Editing a nanobody against Flavobacterium ParE

Target, the plasmid stabilization system protein ParE from Flavobacterium: MRKLVLTTLARENLKDVFEFIEAEFGVNSRVKFANKVSKSLNLIVKNPELFPKSELNIRIHKCVITKQSTLYYTYTIKEIKVLSVFDTRQNPSKIKKFI

Starting nanobody, 126 residues: QVQLVESGGGLVQAGGSLRLSCAVSGRTSDDDGYGWFRQAPGKEREFVATISDFPGIILYADSVKGRFTISRDTAKNMVFLQMNSLKIEDTALYYCAVARVEFELSFNSAADFDYWGQGTQVTVSS

Here is the predicted structure of the unmutated complex.
Amino acid sequence: MRKLVLTTLARENLKDVFEFIEAEFGVNSRVKFANKVSKSLNLIVKNPELFPKSELNIRIHKCVITKQSTLYYTYTIKEIKVLSVFDTRQNPSKIKKFI
Amino acid sequence: QVQLVESGGGLVQAGGSLRLSCAVSGRTSDDDGYGWFRQAPGKEREFVATISDFPGIILYADSVKGRFTISRDTAKNMVFLQMNSLKIEDTALYYCAVARVEFELSFNSAADFDYWGQGTQVTVSS
């Protein structure tokens, strides 16, 4: 099994999205979102080629978590690195800065 | 320090169910992950299931996927392992453990864990 690692940016992105969802839609919505993130990460661990490559960089894969949220990752033989998480309900300029 | 106390082990017939509980005391944070490991006689301690408080990722060993469910109650500071469809090969001493998992989310090795409980015995009979 490959190691599953968050970058500092990806961890910050997830915290920001969780805080936003909880503040706007309540704790039940944040829990549902966390479950979708967990499912998506488990799928990536099982098969990192499952999700399509990003148009921005052919080494980066793009996993749509929800209609509003996308997770970007790369992988090697030994690890999967989550690079960033983007949510359209937040400031869209944040994601372009770090991909 | 963190202290861990497991309970809920016992003798059960194959095909039966048990629920293990782990009471966690001491300082914890969002950066903590929790796990269940097991050790059969003459074998190394093996990964069963892990859960992180953030972002809530859950991992299972292939041997238990679909039969076992890990869960977390942060309000009561408890970790649970629901074990269904038990098999004779599930017989082992089951340990609860906690680790700091700030950036690594695939914490499925015993070496990743800092604090351990004493274990609770699960024995599955035919």
């Amino acid at each position: 099994m490959r190691k599953l690692v968050l970058t500092t940016l990806a961890r910050e992105n997830l915290k920001d999205v969780f805080e936003f969802i909880e503040a706007e839609f309540g704790v039940n919505s944040r829990v549902k979102f966390a479950n979708k993130v967990s499912k998506s990460l488990n799928l990536i661990v099982k098969n990192p080629e499952l999700f399509p490559k990003s148009e921005l960089n052919i080494r980066i894969h793009k996993c749509v978590i929800t209609k509003q949220s996308t997770l970007y990752y790369t992988y090697t033989i030994k690890e999967i690195k989550v690079l960033s998480v983007f949510d359209t309900r937040q400031n869209p300029s944040k994601i372009k800065k770090f991909i | 320090q963190v202290q861990l106390v497991e309970s809920g082990g016992g003798l059960v017939q194959a095909g039966g169910s048990l629920r293990l509980s782990c009471a966690v005391s001491g300082r914890t944070s969002d950066d903590d992950g929790y796990g269940w490991f097991r050790q059969a006689p003459g074998k190394e301690r093996e990964f069963v299931a892990t859960i992180s408080d953030f972002p809530g990722i859950i991992l299972y060993a292939d041997s238990v996927k679909g039969r076992f469910t890990i869960s977390r109650d942060t309000a009561k500071n408890m970790v649970f392992l629901q074990m269904n469809s038990l098999k004779i090969e599930d017989t082992a001493l089951y340990y609860c453990a906690v680790a700091r998992v700030e950036f690594e989310l695939s914490f499925n090795s015993a070496a990743d864990f800092d604090y351990w409980g004493q274990g609770t015995q699960v024995t599955v009979s035919s």

The site combined ParE's N-terminal strand, around Lys3 to Leu6, with helical surfaces bearing basic Arg11 and Lys15, hydrophobic Leu14, Phe18 and Leu41, and polar Ser38 and Asn42. The nanobody's CDR1 loop reached Arg11, CDR2 lay against the helices, and CDR3 sat by the strand. Numbering is sequential along each chain and follows no antibody scheme.

All structures and binding effects were computed, and none was tested experimentally. Each step edited the best design so far, called the reference.

The first step changed proline 55 to lysine in CDR2 and serine 106 to glutamate in CDR3. Pro55 had rested on ParE's Leu14 and Phe18, while Ser106 had grazed its Lys3 and Leu4. The variant was predicted to be a far worse binder than the reference. It could not be placed reliably on the target. A charge beside hydrophobic residues may have been costly, but neither edit was isolated, and both were dropped.

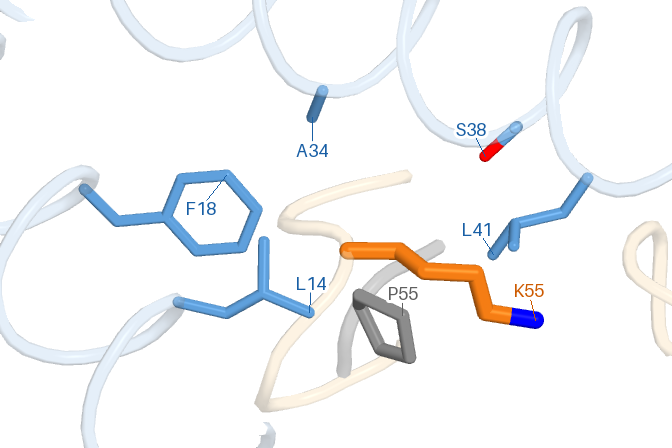
Proline 55 to lysine, with the old side chain gray, the new one orange, and ParE's Leu14, Phe18, Ala34, Ser38 and Leu41 blue. Each close-up shows one of several predicted models, with close polar atoms joined by dashes; some don't hold up in repeat predictions, and the text doesn't count them.

Step 2 changed serine 106 to phenylalanine, again at the light contact with ParE's Lys3 and Leu4. Given this edit, the nanobody was expected to bind worse. The ring packed against the target's Leu4 and Val45, and binder Ile57 reached target Ser38. The added contacts did not explain the loss, and serine stayed.

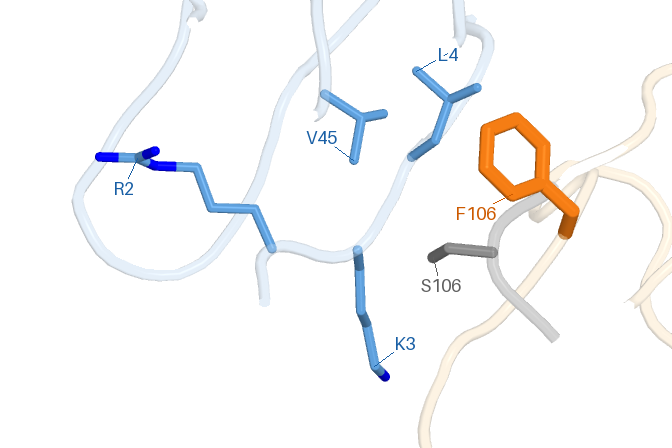
Serine 106 to phenylalanine, beside ParE's Arg2, Lys3, Leu4 and Val45.

Step 3 changed glutamate 102 to lysine in CDR3, where Glu102 had made a backbone hydrogen bond with ParE's Arg11. The edit left predicted binding about as tight and was not adopted. Lys102 found no lasting partner, and binder Leu105 shifted from the target's Leu6 to Arg11. The hydrogen bond apparently contributed little in this design.

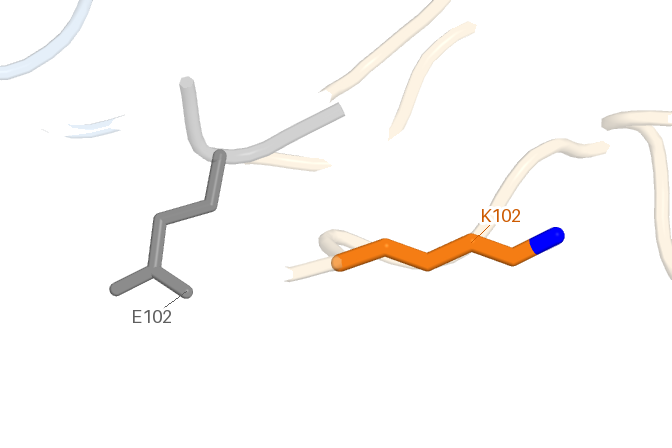
Glutamate 102 to lysine, with the old binder laid onto the new pose.

Step 4 changed isoleucine 58 to threonine in CDR2 and phenylalanine 103 to proline in CDR3. The Ile58 backbone had hydrogen-bonded to ParE's Ser38 and Asn42, while Phe103 had only brushed its Leu6, Thr7, Thr8 and Arg11. The variant was modeled as a far better binder and became the reference. Thr58 kept both bonds, and Pro103 gained a backbone hydrogen bond to target Thr8. Binder Asp31 packed against target Arg11, although binder Glu104 came near the similarly charged target Glu79. Proline may have stiffened CDR3 in a useful shape, but the gain could be credited only to the pair.

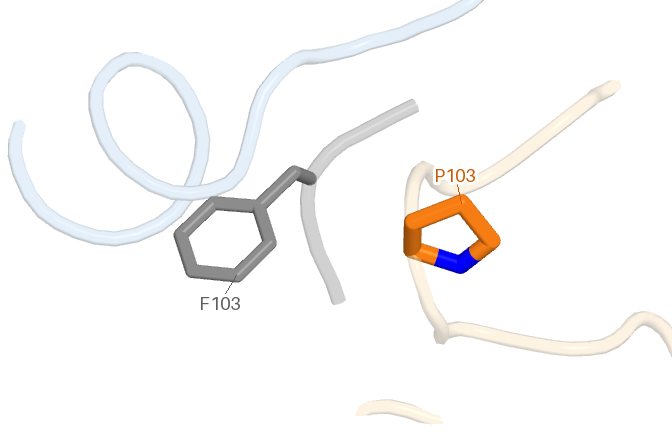
Phenylalanine 103 to proline, with the old binder superimposed on the new pose.

Step 5 changed serine 106 to alanine, removing the hydroxyl from a residue that had skimmed ParE's Lys3, Leu4 and Val5. With alanine, the nanobody was predicted to bind worse, so serine stayed. The same faint contacts remained and offered no explanation. The hydroxyl may have helped shape the loop itself.

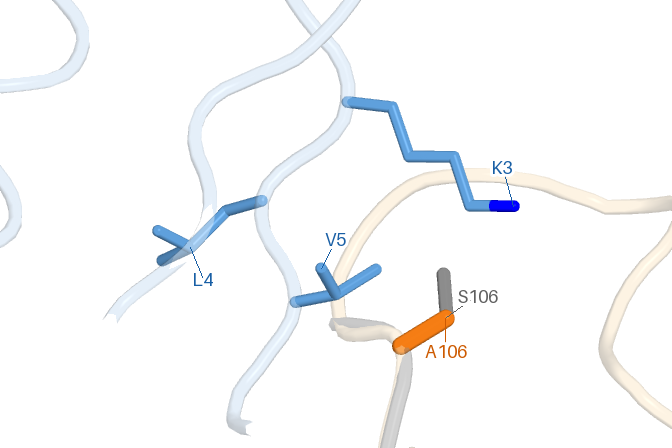
Serine 106 to alanine, beside ParE's Lys3, Leu4 and Val5.

Step 6 changed phenylalanine 107 to valine in CDR3. Phe107 had bonded backbone to backbone with ParE's Leu4 and packed against both Leu4 and Leu6. The edit left modeled binding far weaker and was discarded. Val107 kept the bond and the Leu4 packing but no longer reached Leu6, suggesting that this hydrophobic surface needed a larger side chain.

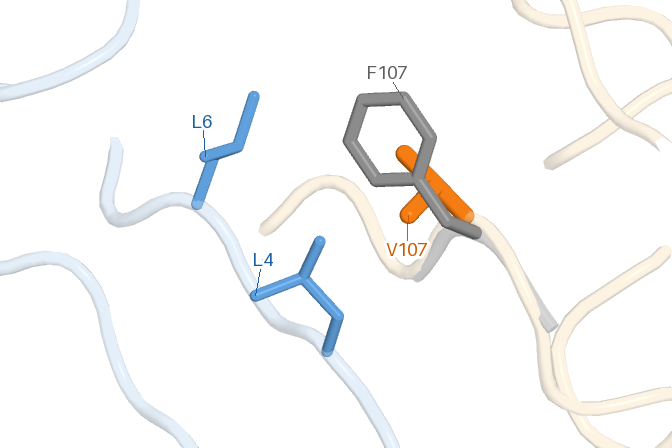
Phenylalanine 107 to valine, with ParE's Leu4 and Leu6.

Step 7 changed aspartate 31 to glutamine in CDR1. Asp31 had leaned on ParE's Arg11 and formed salt bridges with it and Lys15. The variant was predicted to be about as good a binder as the reference, which stood. Gln31 made no stable contact, but neighboring binder Asp32 formed a salt bridge with target Arg11, perhaps compensating. Binder Lys65 also approached the like charge of target Lys46.

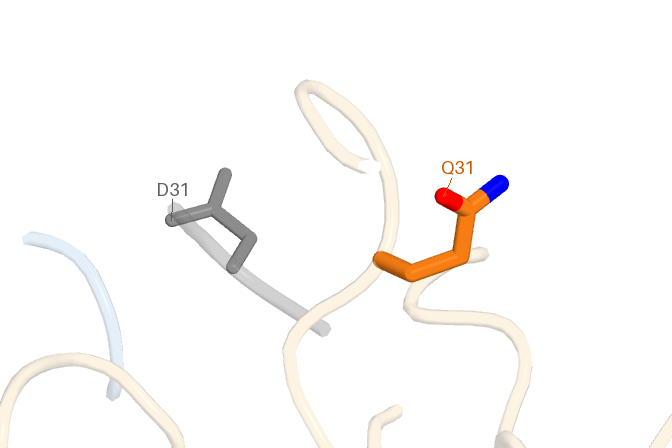
Aspartate 31 to glutamine, with the old binder laid onto the new pose.

Step 8 changed aspartate 31 to isoleucine, making the partner of ParE's Arg11 and Lys15 hydrophobic. Given isoleucine, the nanobody was expected to bind worse, and the edit was dropped. Ile31 had no lasting contact, binder Asp32 again paired with target Arg11, and binder Pro55 lost target Phe18. A nonpolar side chain was probably poorly suited to these charged surroundings.

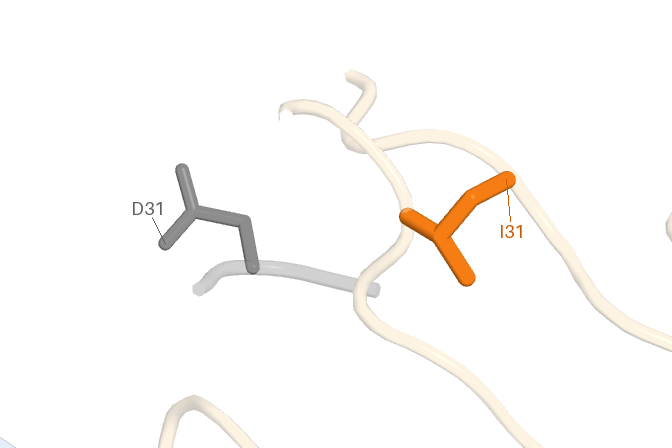
Aspartate 31 to isoleucine, with the old binder superimposed on the new pose.

Step 9 changed aspartate 31 to lysine, reversing the charge that had paired with ParE's Arg11 and Lys15. This left computed binding about as tight, and aspartate stayed. Lys31 only grazed target Arg11. Together, the edits here suggested that polarity mattered more than the salt bridges, which often gain little on a surface because water competes for the charges.

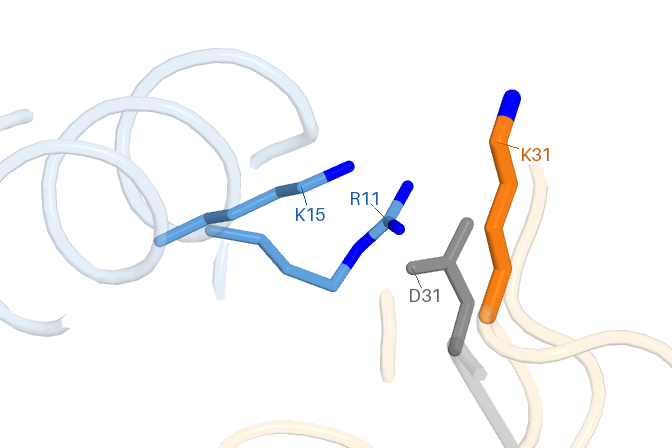
Aspartate 31 to lysine, near ParE's Arg11 and Lys15.

Step 10 changed isoleucine 57 to lysine in CDR2, where Ile57 had packed against ParE's Val37. The variant was predicted to be a far worse binder than the reference and was discarded. Modeling found no dependable bound arrangement. The likely cause was the cost of pulling a charged group out of water and onto a hydrophobic patch.

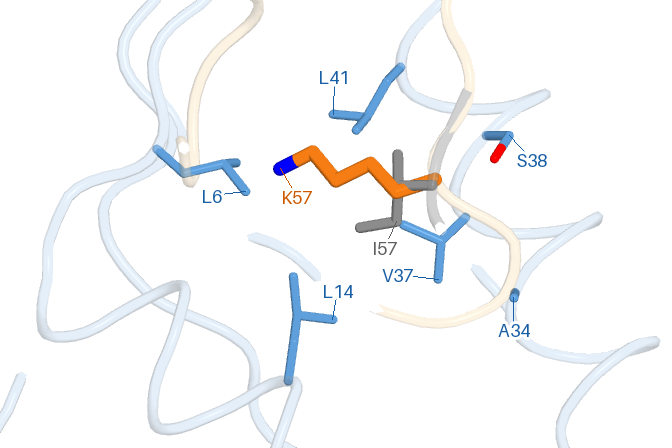
Isoleucine 57 to lysine, laid onto the earlier pose among ParE's Leu6, Leu14, Ala34, Val37, Ser38 and Leu41.

Step 11 changed leucine 105 to glutamate in CDR3. Leu105 had shared a main-chain hydrogen bond with ParE's Leu6 and rested against Leu6 and Arg11. With glutamate, the nanobody was expected to bind far worse, so leucine stayed. Glu105 merely brushed the target's Leu4 and Val5. Some packing appeared elsewhere, but binder Pro103 lost its bond to target Thr8, and binder Asp112 its salt bridge to target Lys3. A charge against Leu6 probably unseated the loop, despite the nearby arginine.

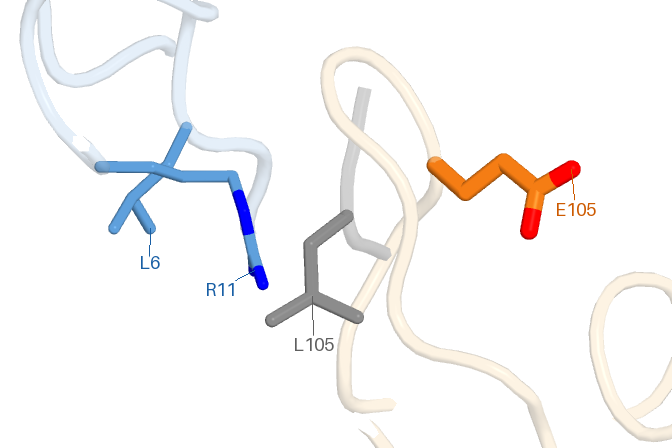
Leucine 105 to glutamate, with ParE's Leu6 and Arg11.

Step 12 changed leucine 59 to phenylalanine in CDR2 and serine 106 to threonine. Leu59 had packed against ParE's Leu4, and Ser106 had lain lightly along its Lys3 to Val5. The pair left predicted binding far weaker and was not kept. Phe59 met the target's Met1, Asn42 and Val45 instead of Leu4, while Thr106 pressed on its Lys3. Either the lost leucine packing or the branching at 106 could have been responsible.

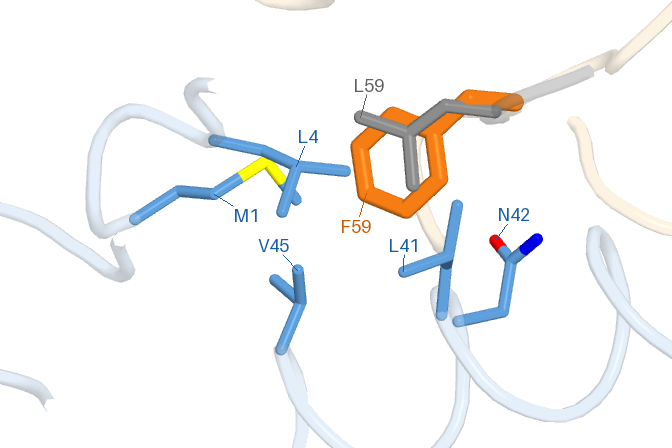
Leucine 59 to phenylalanine, among ParE's Met1, Leu4, Leu41, Asn42 and Val45.

Step 13 changed leucine 105 to phenylalanine, at the residue that had bonded to ParE's Leu6 and touched Arg11. The variant was modeled as a better binder and became the reference. Phe105 kept the main-chain bond and packing with target Leu6, though not the Arg11 contact, and binder Phe107 now reached target Leu41. Unlike glutamate, the ring preserved the hydrophobic contact, and it may have seated the loop more snugly.

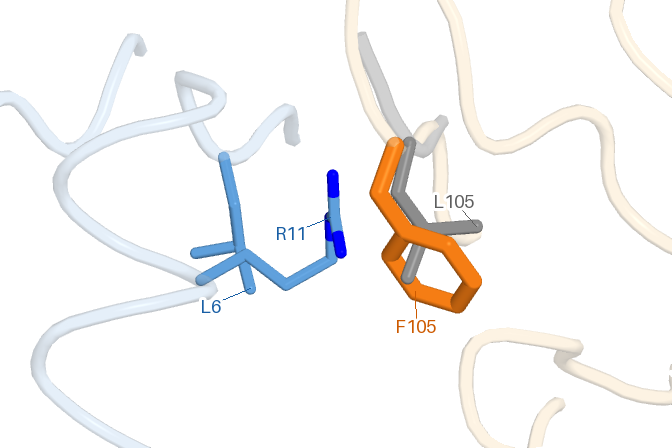
Leucine 105 to phenylalanine, with ParE's Leu6 and Arg11.

Step 14 changed serine 29 to leucine, at a CDR1 position with no consistent target contact. Given leucine, the nanobody was expected to bind much the same, and the reference stood. Leu29 also stayed clear of ParE, which probably explained the tolerance, although binder Phe54 lost contact with target Lys15.

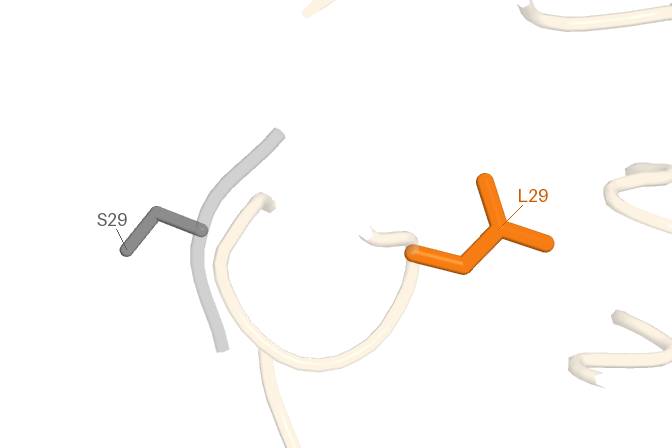
Serine 29 to leucine, with the old binder laid onto the new pose.

Step 15 changed serine 106 to arginine, where the serine had still only skimmed ParE's Lys3 to Val5. The edit left computed binding far weaker and was dropped. Arg106 lay against target Val5, and CDR2 gained contacts with target Asn42. However, binder Phe107 lost target Leu41, and binder Asp112 lost its salt bridge with target Lys3. The long, charged side chain may have disturbed the loop's fit along the strand.

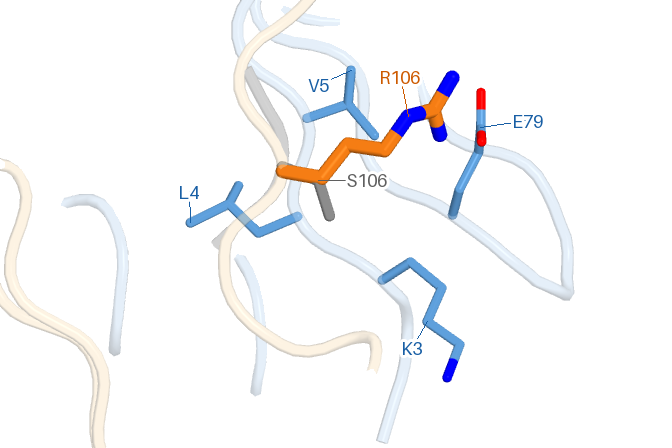
Serine 106 to arginine, beside ParE's Lys3, Leu4, Val5 and Glu79.

Step 16 repeated serine 106 to alanine, now beside binder Phe105, starting from the same faint contacts with ParE's Lys3 to Val5. The variant was predicted to be a far worse binder than the reference and was discarded. Ala106 packed against target Lys3 and CDR2 gained contacts with target Asn42, but binder Phe54 left the target's Leu6 and Arg11. Since smaller and larger replacements both fared poorly, serine's particular combination of small size and a hydroxyl seemed to matter.

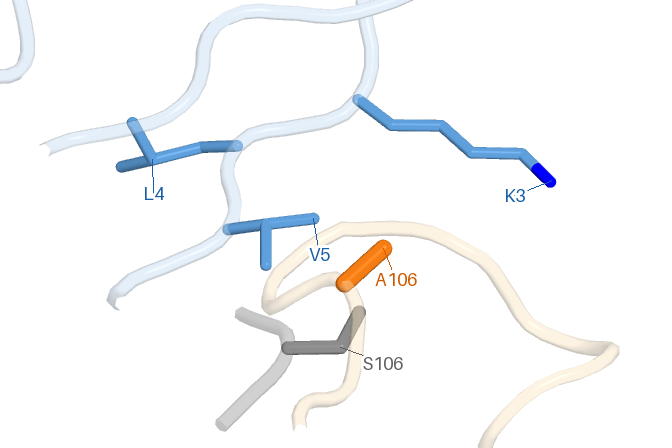
Serine 106 to alanine, with ParE's Lys3, Leu4 and Val5.

Step 17 repeated phenylalanine 107 to valine. By then the ring covered ParE's Leu4, Leu6 and Leu41, alongside the main-chain bond to Leu4. With valine, the nanobody was expected to bind far worse, so phenylalanine stayed. Val107 kept everything except Leu41. Binder Phe54 slid from the target's Leu6 and Arg11 toward Phe18 and Glu19, and binder Asp31 lost its salt bridge to Arg11. Valine again seemed too short to span the patch.

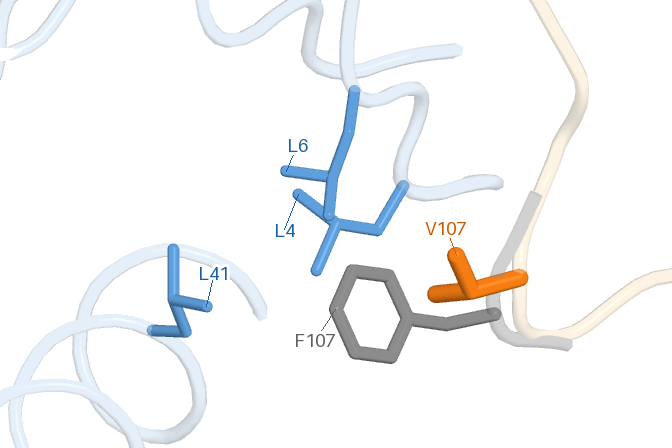
Phenylalanine 107 to valine, with ParE's Leu4, Leu6 and Leu41.

Step 18 changed glutamate 104 to phenylalanine and phenylalanine 107 to glycine, both in CDR3. Glu104 had touched ParE's Val5 and formed a salt bridge with Lys81 near Glu79, while Phe107 had covered the target leucines. The pair left modeled binding weaker and was not kept. Phe104 lay on a different surface, the target's Leu14, Lys15 and Phe18, and Gly107 only grazed Leu4, without the main-chain bond. Binder Phe54 shifted and Asp31 lost its salt bridges. CDR3 had apparently left the strand, though neither edit could be blamed alone.

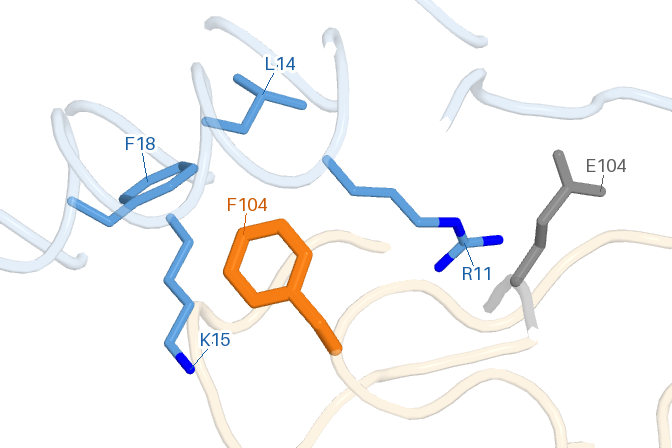
Glutamate 104 to phenylalanine, with the old binder laid onto the new pose near ParE's Arg11, Leu14, Lys15 and Phe18.

Step 19 changed proline 55 to glycine, where the proline had rested on ParE's Phe18 and Arg30. The variant was predicted to be a better binder and became the reference. Gly55 traded that packing for a backbone hydrogen bond to target Arg30. Binder Val101 met target Arg11 and binder Glu102 bonded to target Thr8, although binder Asp30 neared the like charge of target Glu19. Glycine's flexibility may have let CDR2 settle without the bulk and charge that lysine had brought.

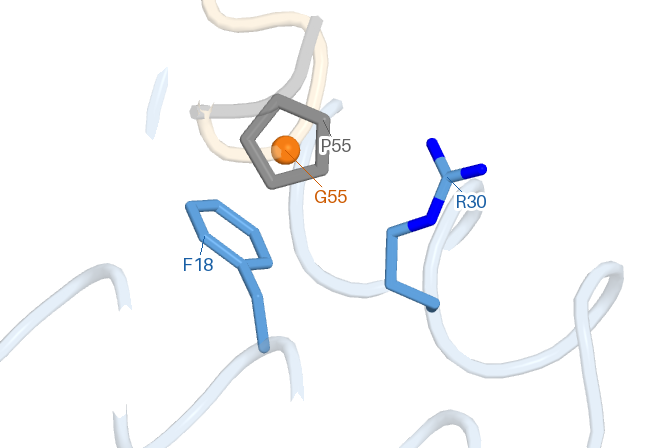
Proline 55 to glycine, beside ParE's Phe18 and Arg30.

The best design carried proline 55 to glycine, isoleucine 58 to threonine, phenylalanine 103 to proline and leucine 105 to phenylalanine. It was predicted to bind far better than the start, with a confidently modeled interface.

Final nanobody: QVQLVESGGGLVQAGGSLRLSCAVSGRTSDDDGYGWFRQAPGKEREFVATISDFGGITLYADSVKGRFTISRDTAKNMVFLQMNSLKIEDTALYYCAVARVEPEFSFNSAADFDYWGQGTQVTVSS

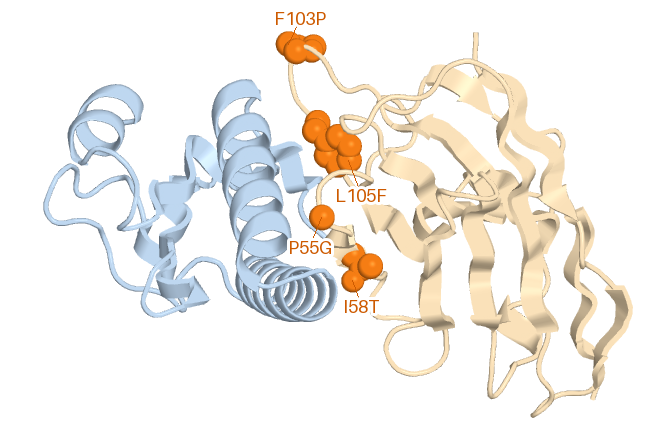
The final complex, with ParE pale blue, the nanobody pale orange, and side chains that differ from the start as orange spheres.

Overall, the predictions favored a CDR3 paired backbone to backbone with ParE's N-terminal strand, with large hydrophobic side chains at binder positions 105 and 107 covering the target's Leu4, Leu6 and Leu41. Phenylalanine was the best residue tried at both, and the serine between them outperformed every replacement despite its faint contacts. Pro103, bonded to target Thr8, was favored together with Thr58, bonded to target Ser38. In CDR2, the models also preferred flexible Gly55 by target Arg30 and hydrophobic Ile57 against target Phe18 and Val37, with Leu59 retained on target Leu4. Binder position 31 accepted polar residues of either charge or none, and positions 29 and 102 tolerated the single edit each received. The predictions argued against lysine at 57, glutamate at 105, a hydrophobic residue at 31, a smaller side chain at 107, and replacing Ser106.